Target, the glycerol uptake operon antiterminator regulatory protein (Terrabacteria group), possibly a single domain: MRQQLNQTIIPVLKGIKDCENAQKYKVPYLIIMDTHIAQLEHCCKLLKDKDKKVIVHIDLIKGLKSDEYAVEYLINSLDVDGIISVKSAVIERVKKLNRLSIQRMFIIDTQSYLKSIELIKNSQPDYIEMLPGCLFKMISRVKNDLGIDVIAGGLIETVEEYQAAINAGAVAITTSKPELLKFSNKF

Starting design, a 66-residue minibinder: QLTAIQRLVLYLRENYGPKVHEVRLEDFSEELRKREGFTLEQVVAVLRSFREGFYEQYGIDPEADQ

Here is the predicted structure of the unmutated complex.
């Protein structure tokens, strides 16, 4: 029930204002990032009350140590549906607790690419979020190297770029761009 | 063909590599942006993306250096 994303655009919510306005999105899965522990419970409750599926980027929550205990808190206490992290130990714990696991992979340089490939081969997330998402040629390379579905994250600004990412093999994009979020409501 | 965002990402990777997190917005003067065809908004977006990557990958809080 929690391992499939049946949407090609995943809205990214940054802070409490975005969570308060999240009912305007028709897609079920939303990502929370760039907030802090004091607001996190309220944001999750707001979204769950609106029948949304909540994905939390655990590494970007101020005041929360990104470890297996924080995973248990998010899942057992806040009922989050998925977790995004760069850390393999986090991903492994999310999988053990039967929630959606997304591992972030940054395309910075060759050394970091090779390290990420090795980590992700061991953790086997449900999805990889590849950043920057605008490097469309890397989408298929990551998919070929790992055999795991790729979500293209970051620096995709237009509907044309969204389509290019999908055509390059991404199963979805993540975005906070108003044009793309409005497009997602049109089917 | 590469978009301005794609060219900027490649420019930063090529010229800074692992040190891209040290690049500041002021390093992209109006003259440089005009010459290379980058808007200020594009530069801000790309630098933010790399800072997030470094924070997550290396544990360096980019906000703590400000």
């Amino acid at each position: 029930m929690r391992q499939q994303l049946n949407q090609t655009i995943i809205p990214v919510l940054k802070g409490i204002k975005d969570c308060e306005n999240a009912q305007k999105y028709k897609v079920p899965y939303l990502i929370i990032m760039d907030t802090h522990i004091a607001q996190l419970e309220h944001c999750c409750k707001l979204l769950k009350d609106k029948d949304k599926k909540v994905i939390v980027h655990i590494d970007l929550i101020k005041g929360l140590k990104s470890d297996e205990y924080a995973v248990e808190y998010l899942i057992n206490s806040l009922d989050v549906d998925g977790i995004i992290s760069v850390k393999s130990a986090v991903i492994e714990r999310v999988k053990k607790l039967n929630r959606l696991s997304i591992q972030r992979m940054f395309i910075i340089d060759t050394q970091s690419y090779l390290k990420s490939i090795e980590l992700i081969k061991n953790s086997q997330p449900d999805y990889i979020e590849m950043l920057p998402g605008c490097l469309f040629k890397m989408i298929s390379r990551v998919k070929n190297d790992l055999g795991i579905d790729v979500i293209a994250g970051g620096l995709i600004e237009t509907v044309e770029e969204y389509q290019a990412a999908i055509n390059a093999g991404a199963v979805a994009i993540t975005t906070s761009k108003p044009e793309l979020l409005k497009f997602s409501n049109k089917f | 063909q590469l978009t301005a965002i794609q060219r900027l990402v490649l420019y930063l990777r090529e010229n800074y590599g692992p040190k891209v997190h040290e690049v500041r917005l002021e390093d992209f003067s109006e003259e440089l942006r005009k010459r290379e065809g980058f808007t200020l908004e594009q530069v801000v977006a790309v630098l933010r993306s790399f800072r997030e990557g470094f924070y997550e990958q290396y544990g360096i809080d980019p906000e703590a250096d400000q």

The target site combined strand residues such as His57, Arg104 and Phe106, helical ones such as Ser112 and Lys115, and loops carrying Ile108, Pro132, Cys134, Leu155 and Glu157. All structures here were modeled, and every verdict on binding is a prediction drawn from them. Each candidate edited the parent sequence, the best binder up to that point.

## Candidate 1

Methionine in place of Arg13 (helix 1), threonine in place of Gly17 (a loop), and aspartate and phenylalanine in place of Gln57 and Tyr58 (helix 3) ranked lower. Neither this candidate nor the starting design docked convincingly, so contacts could not explain the difference.

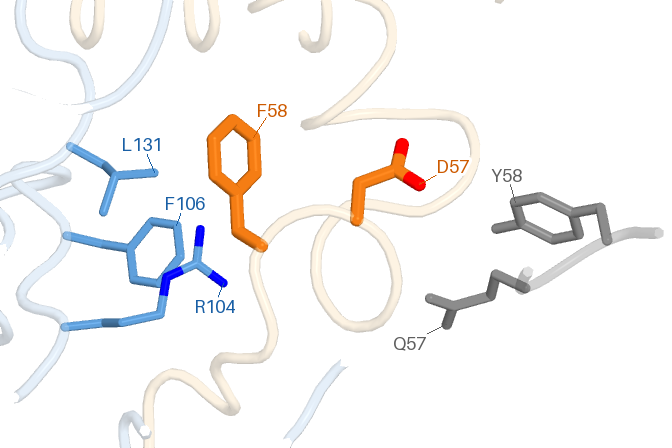
Asp57 and Phe58 near target Arg104, Phe106 and Leu131, with the old binder laid onto the new pose, old side chains gray, new ones orange and target residues blue. Dashes in these pictures mark polar contacts in a single prediction; the text follows the consensus of the predictions, so the two can differ.

## Candidate 2

Alanine in place of Val9, in helix 1, was disfavored by the calculation. The binder's placement remained too uncertain to suggest a reason.

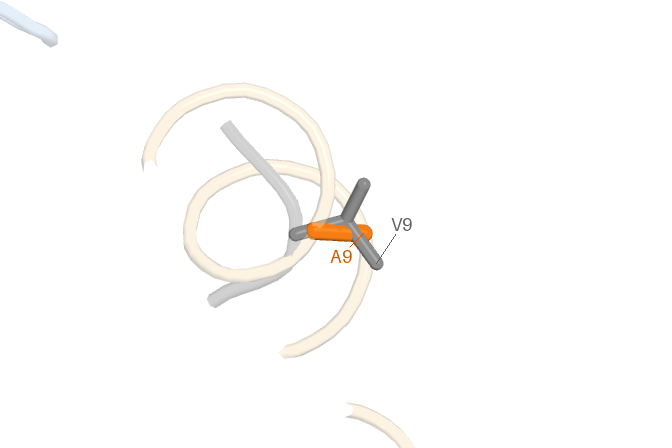
Alanine in place of Val9, with the old binder laid onto the new pose and no target residue near enough to draw.

## Candidate 3

Isoleucine in place of Leu10 and leucine in place of Gln57 gave a predicted gain and became the parent sequence. A credible binding pose emerged: Ile10 in helix 1 grazed target Leu135, and Leu57 rested against target Ser112. Added nonpolar surface at position 57 may have helped, but neither edit was tested alone.

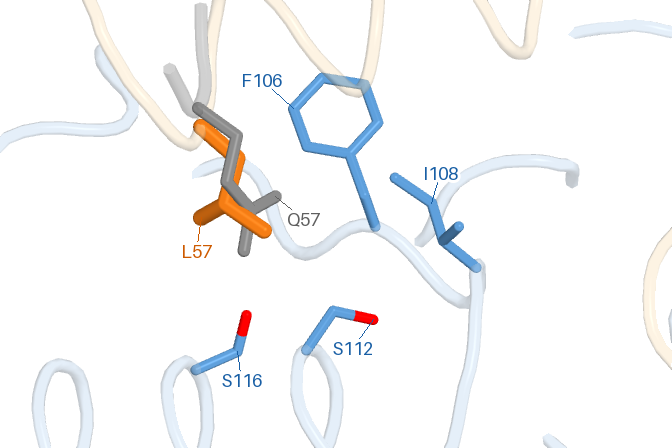
Leucine in place of Gln57, with target Phe106, Ile108, Ser112 and Ser116.

## Candidate 4

Tyrosine in place of Ile5, in helix 1, ranked far lower. Isoleucine had packed against target Leu155 and Glu157, whereas the tyrosine variant had no reliable placement. The larger ring may have been hard to accommodate in this parent sequence.

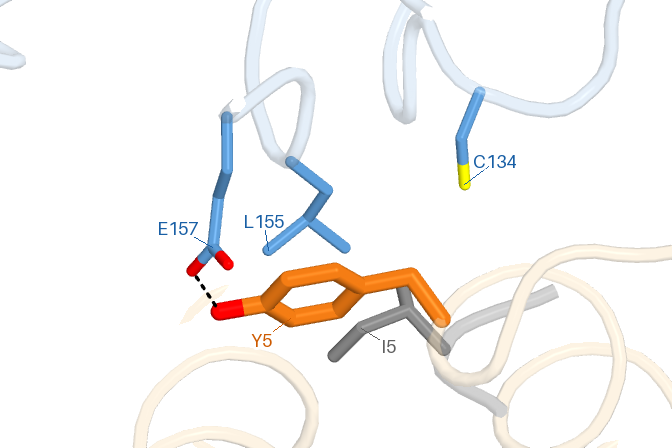
Tyrosine in place of Ile5, with target Cys134, Leu155 and Glu157.

## Candidate 5

Glutamate in place of Gln6, aspartate in place of Pro18, and alanines in place of Gly53 and Glu56 produced a large predicted loss. The pose became uncertain. Gln6 in helix 1 had hydrogen-bonded to the backbone of target Cys134, while Glu56 in helix 3 had a salt bridge to target Arg104 and a hydrogen bond to target His57. Pro18 and Gly53 had made only glancing contacts. Losing the polar interactions was a plausible cause, though the edits could not be separated.

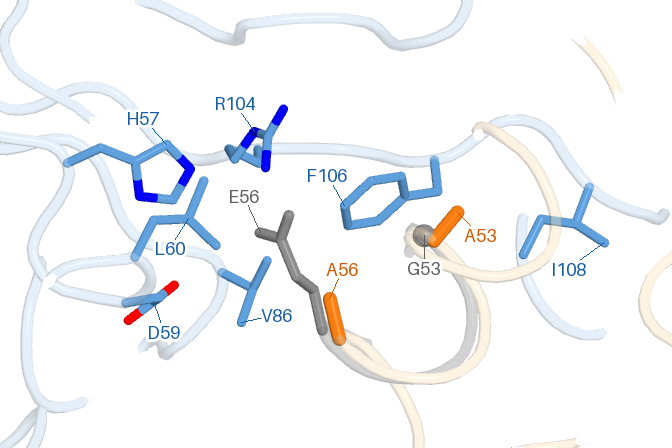
Alanines in place of Glu56 and Gly53, with target His57, Asp59, Arg104, Phe106 and Ile108.

## Candidate 6

With leucine in place of Ser49, predicted affinity was higher, and the edit was carried forward. Serine in helix 3 had contacted only target Leu155; leucine reached Pro132 as well, probably covering this nonpolar patch better than a small hydroxyl group could. Binder Leu57 also gained contact with target Phe106.

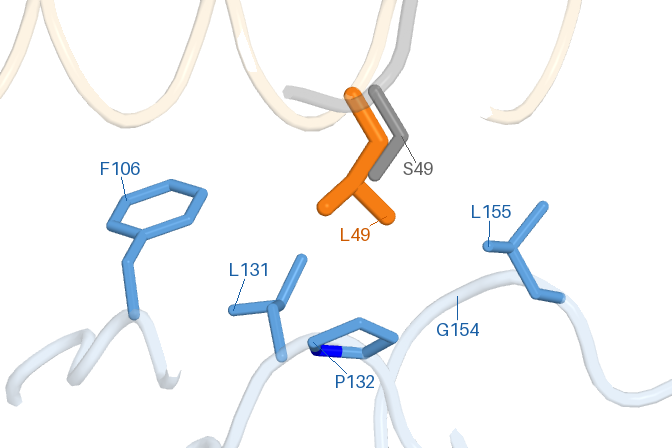
Leucine in place of Ser49, with target Pro132, Gly154 and Leu155.

## Candidate 7

Asparagine in place of Gly17, methionine in place of Val20, tyrosine in place of Leu57 and leucine in place of Tyr58 were strongly disfavored by the calculation. No dependable pose remained. The two loop residues had only brushed the target, while Leu57 and Tyr58 had packed against target Phe106 and Lys115, respectively. That made the helix 3 edits the likelier, though unproven, cause.

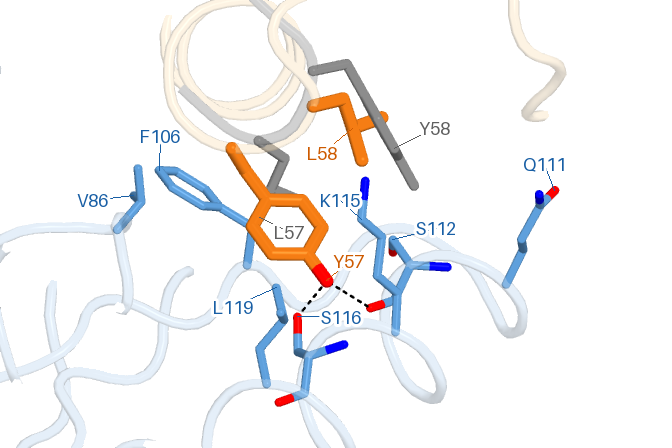
Tyrosine in place of Leu57 and leucine in place of Tyr58, with target Phe106, Ser112 and Lys115.

## Candidate 8

Leucine in place of Pro18 ranked lower. This loop position traded a faint contact with target Asp109 for packing against Gln111, which did not explain the loss. Proline's rigidity may have helped shape the loop.

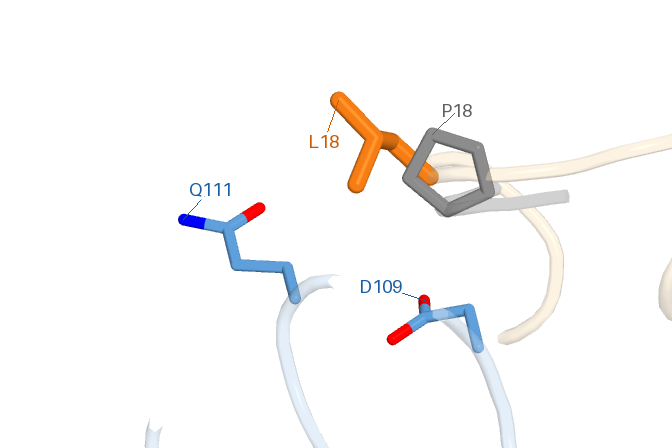
Leucine in place of Pro18, with target Asp109 and Gln111.

## Candidate 9

Predicted affinity was much lower with leucine in place of Val46. Valine in helix 3 had sat against target Leu155, and the edited binder no longer docked with confidence. The space probably suited a shorter side chain.

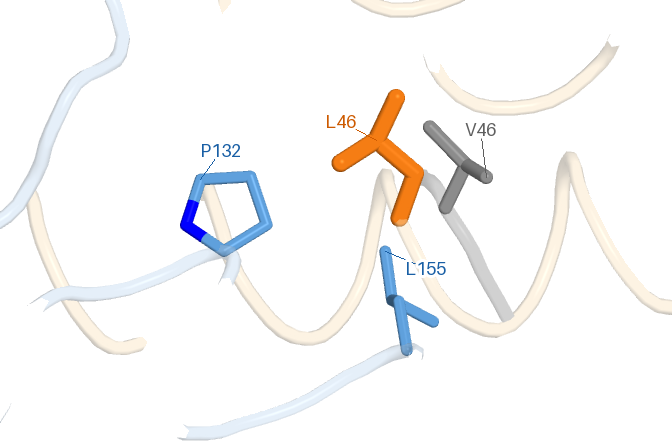
Leucine in place of Val46, with target Pro132 and Leu155.

## Candidate 10

Lysine in place of Glu56 brought a predicted loss. It kept the packing on target Val86 and Phe106, removed a like-charge approach to Asp59 and hydrogen-bonded to that residue's backbone. However, it gave up the salt bridge to target Arg104. Binder Glu52 took over that bridge, apparently without compensating for a positive charge placed near the arginine.

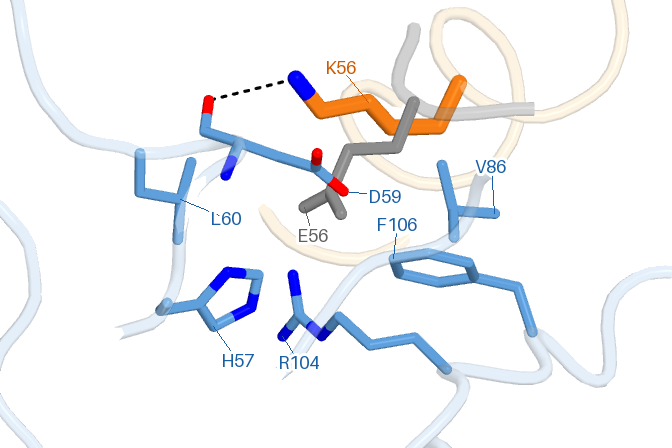
Lysine in place of Glu56, with target Asp59, Val86, Arg104 and Phe106.

## Candidate 11

Leucine in place of Ile5 ranked about level with the parent sequence, which was retained. Both side chains packed on target Leu155, and leucine also reached Glu157. Their similar size and nonpolar character seemed to make them interchangeable here.

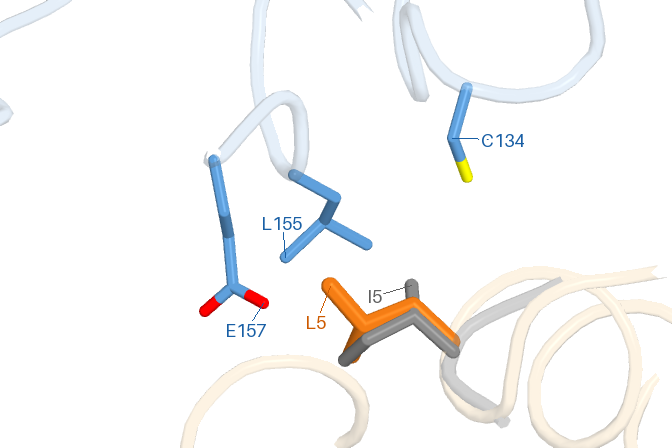
Leucine in place of Ile5, with target Cys134, Leu155 and Glu157.

## Candidate 12

The calculation favored tyrosine in place of Arg13, and the edit was kept. Arginine in helix 1 had hydrogen-bonded to the backbone of target Ile108. Tyrosine instead lay along Ile107, Ile108 and Asp109 and hydrogen-bonded to both the backbone and side chain of Thr110. This broader fit probably helped, as may a new hydrogen bond from binder Tyr58 to target Ser112.

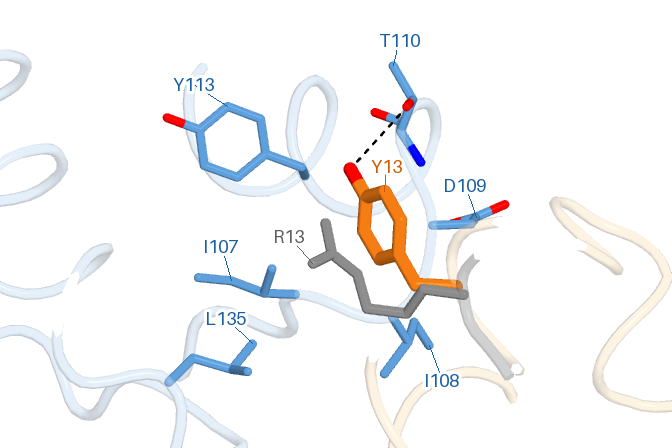
Tyrosine in place of Arg13, with target Ile107, Ile108, Asp109 and Thr110.

## Candidate 13

Glutamate in place of Gln6, this time alone, ranked far lower. It still packed against target Cys134 but lost the backbone hydrogen bond. Glutamine's amide can donate such a bond and a carboxylate cannot, which likely mattered in this parent sequence.

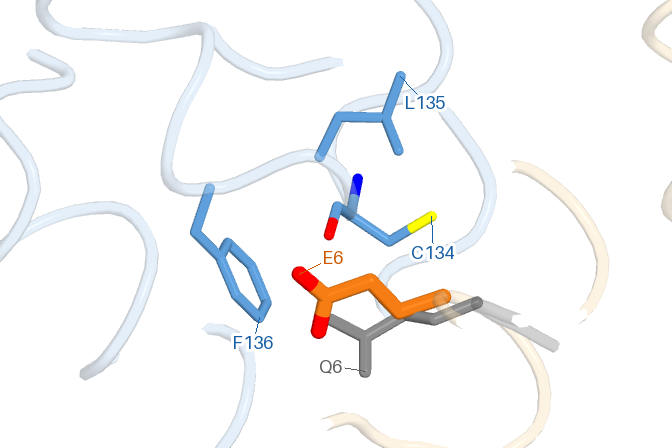
Glutamate in place of Gln6, with target Cys134, Leu135 and Phe136.

## Candidate 14

Alanine in place of Val9 left predicted affinity essentially unchanged and was not adopted. Valine's packing on target Pro132 and Leu135 dwindled to slight contact. Unlike in the starting design, the smaller residue was tolerated, suggesting that this packing contributed little here.

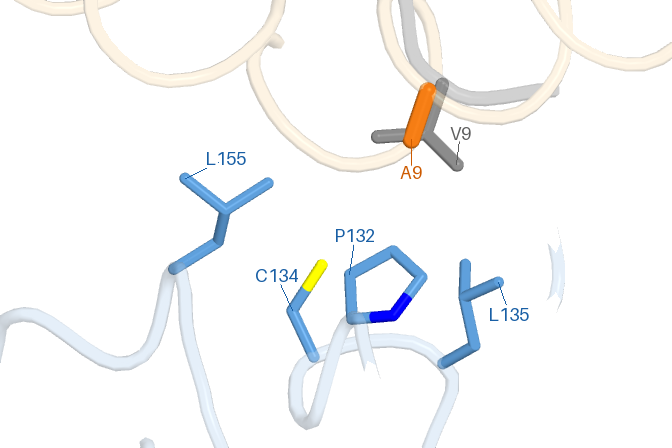
Alanine in place of Val9, with target Pro132, Cys134, Leu135 and Leu155.

## Candidate 15

A large predicted loss followed leucine in place of Glu52 and alanine in place of Leu57, both in helix 3. Glu52 had formed a salt bridge with target Arg104, and Leu57 had packed against target Phe106, Ser112 and Lys115. Without them the pose was unreliable, and either removal could have been responsible.

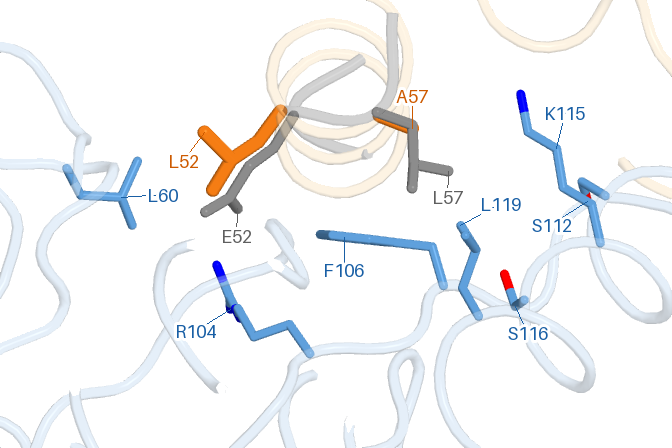
Alanine in place of Leu57 and leucine in place of Glu52, with target Arg104, Phe106, Ser112 and Lys115.

## Candidate 16

Histidine in place of Gln1, tyrosine in place of Ile5, leucine in place of Tyr13 and serine in place of Val20 ranked higher, and all were carried forward. Tyr5 kept isoleucine's packing on target Leu155 and Glu157 and added a hydrogen bond to Glu157. Leu13 retained only the contact with target Ile108, which Ser20 now skimmed; position 1 still made no lasting contact. No edit could be credited alone, but the contrast with candidate 4 suggested that Tyr5 depended on the surrounding sequence.

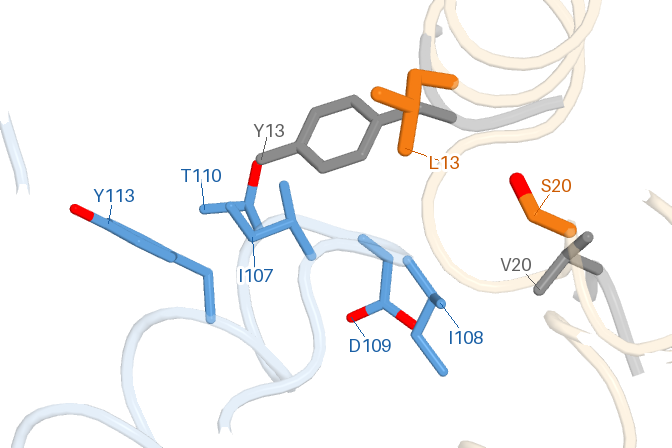
Leucine in place of Tyr13 and serine in place of Val20, with target Ile107, Ile108, Asp109 and Thr110.

## Candidate 17

Glutamate in place of Gln6, proline in place of Glu30, tyrosine in place of Phe54 and aspartate in place of Ala64 yielded a predicted gain and a new parent sequence. Position 6 exchanged its contacts with target Cys134, including the hydrogen bond, for packing on Phe136. In helix 3, Tyr54 packed against target Ile108, which phenylalanine had only grazed. Positions 30 (helix 2) and 64 (a loop) made no steady contact before or after. The gain belonged to the set, and the contacts did not settle why Glu6 was now tolerated.

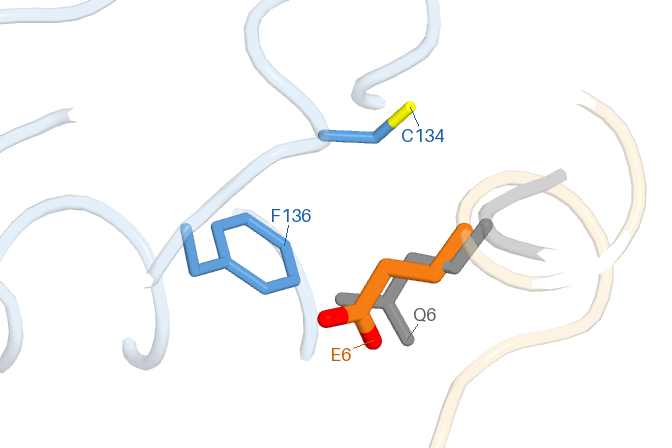
Glutamate in place of Gln6, with target Cys134 and Phe136.

## The design and the target's preferences

Candidate 17 was the best overall, ranking far above the start with a confidently modeled interface: HLTAYERLVIYLLENYGPKSHEVRLEDFSPELRKREGFTLEQVVAVLRLFREGYYELYGIDPEDDQ

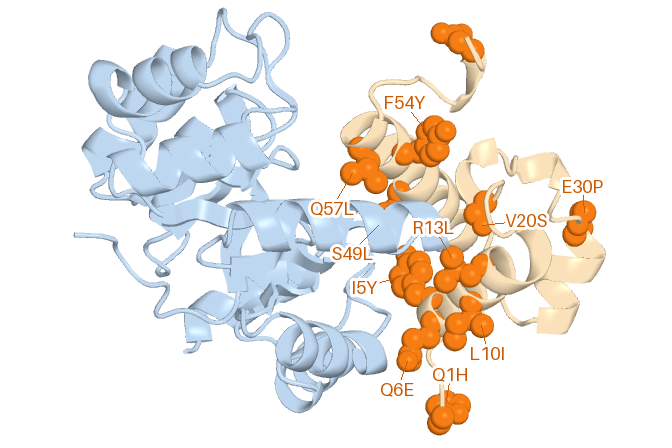
The final complex, with the target pale blue, the binder pale orange and side chains that differ from the start as orange spheres.

Binder helices 1 and 3 carried the interface. Around target Pro132 and Leu155, the predictions favored nonpolar side chains of the right size: leucine at binder position 49, but compact valine at 46. Val9 nearby was less critical in a later parent sequence. Target Ile108 was covered by binder Leu13, Phe50 and Tyr54. At position 13, tyrosine had beaten arginine on its own, whereas leucine was tested only with other edits.

Near target Arg104 and His57, the calculation preferred glutamate to lysine at binder position 56, despite neighboring target Asp59. Binder Leu57 and Tyr58 packed against target Lys115, with Leu57 also touching Ser112 and Tyr58 hydrogen-bonding to it. Every candidate that replaced Leu57 or Tyr58 ranked lower, though always with other edits present.

Binder positions 5 and 6 depended on context. Tyr5, bonded to target Glu157, and Glu6, against target Phe136, each caused a large predicted loss alone in earlier parent sequences, so the predictions supported them only in the later combinations. The edits to avoid, by the same calculations, were leucine in place of Val46 or Pro18, charge reversal at Glu56, and removing Glu52 and Leu57 together.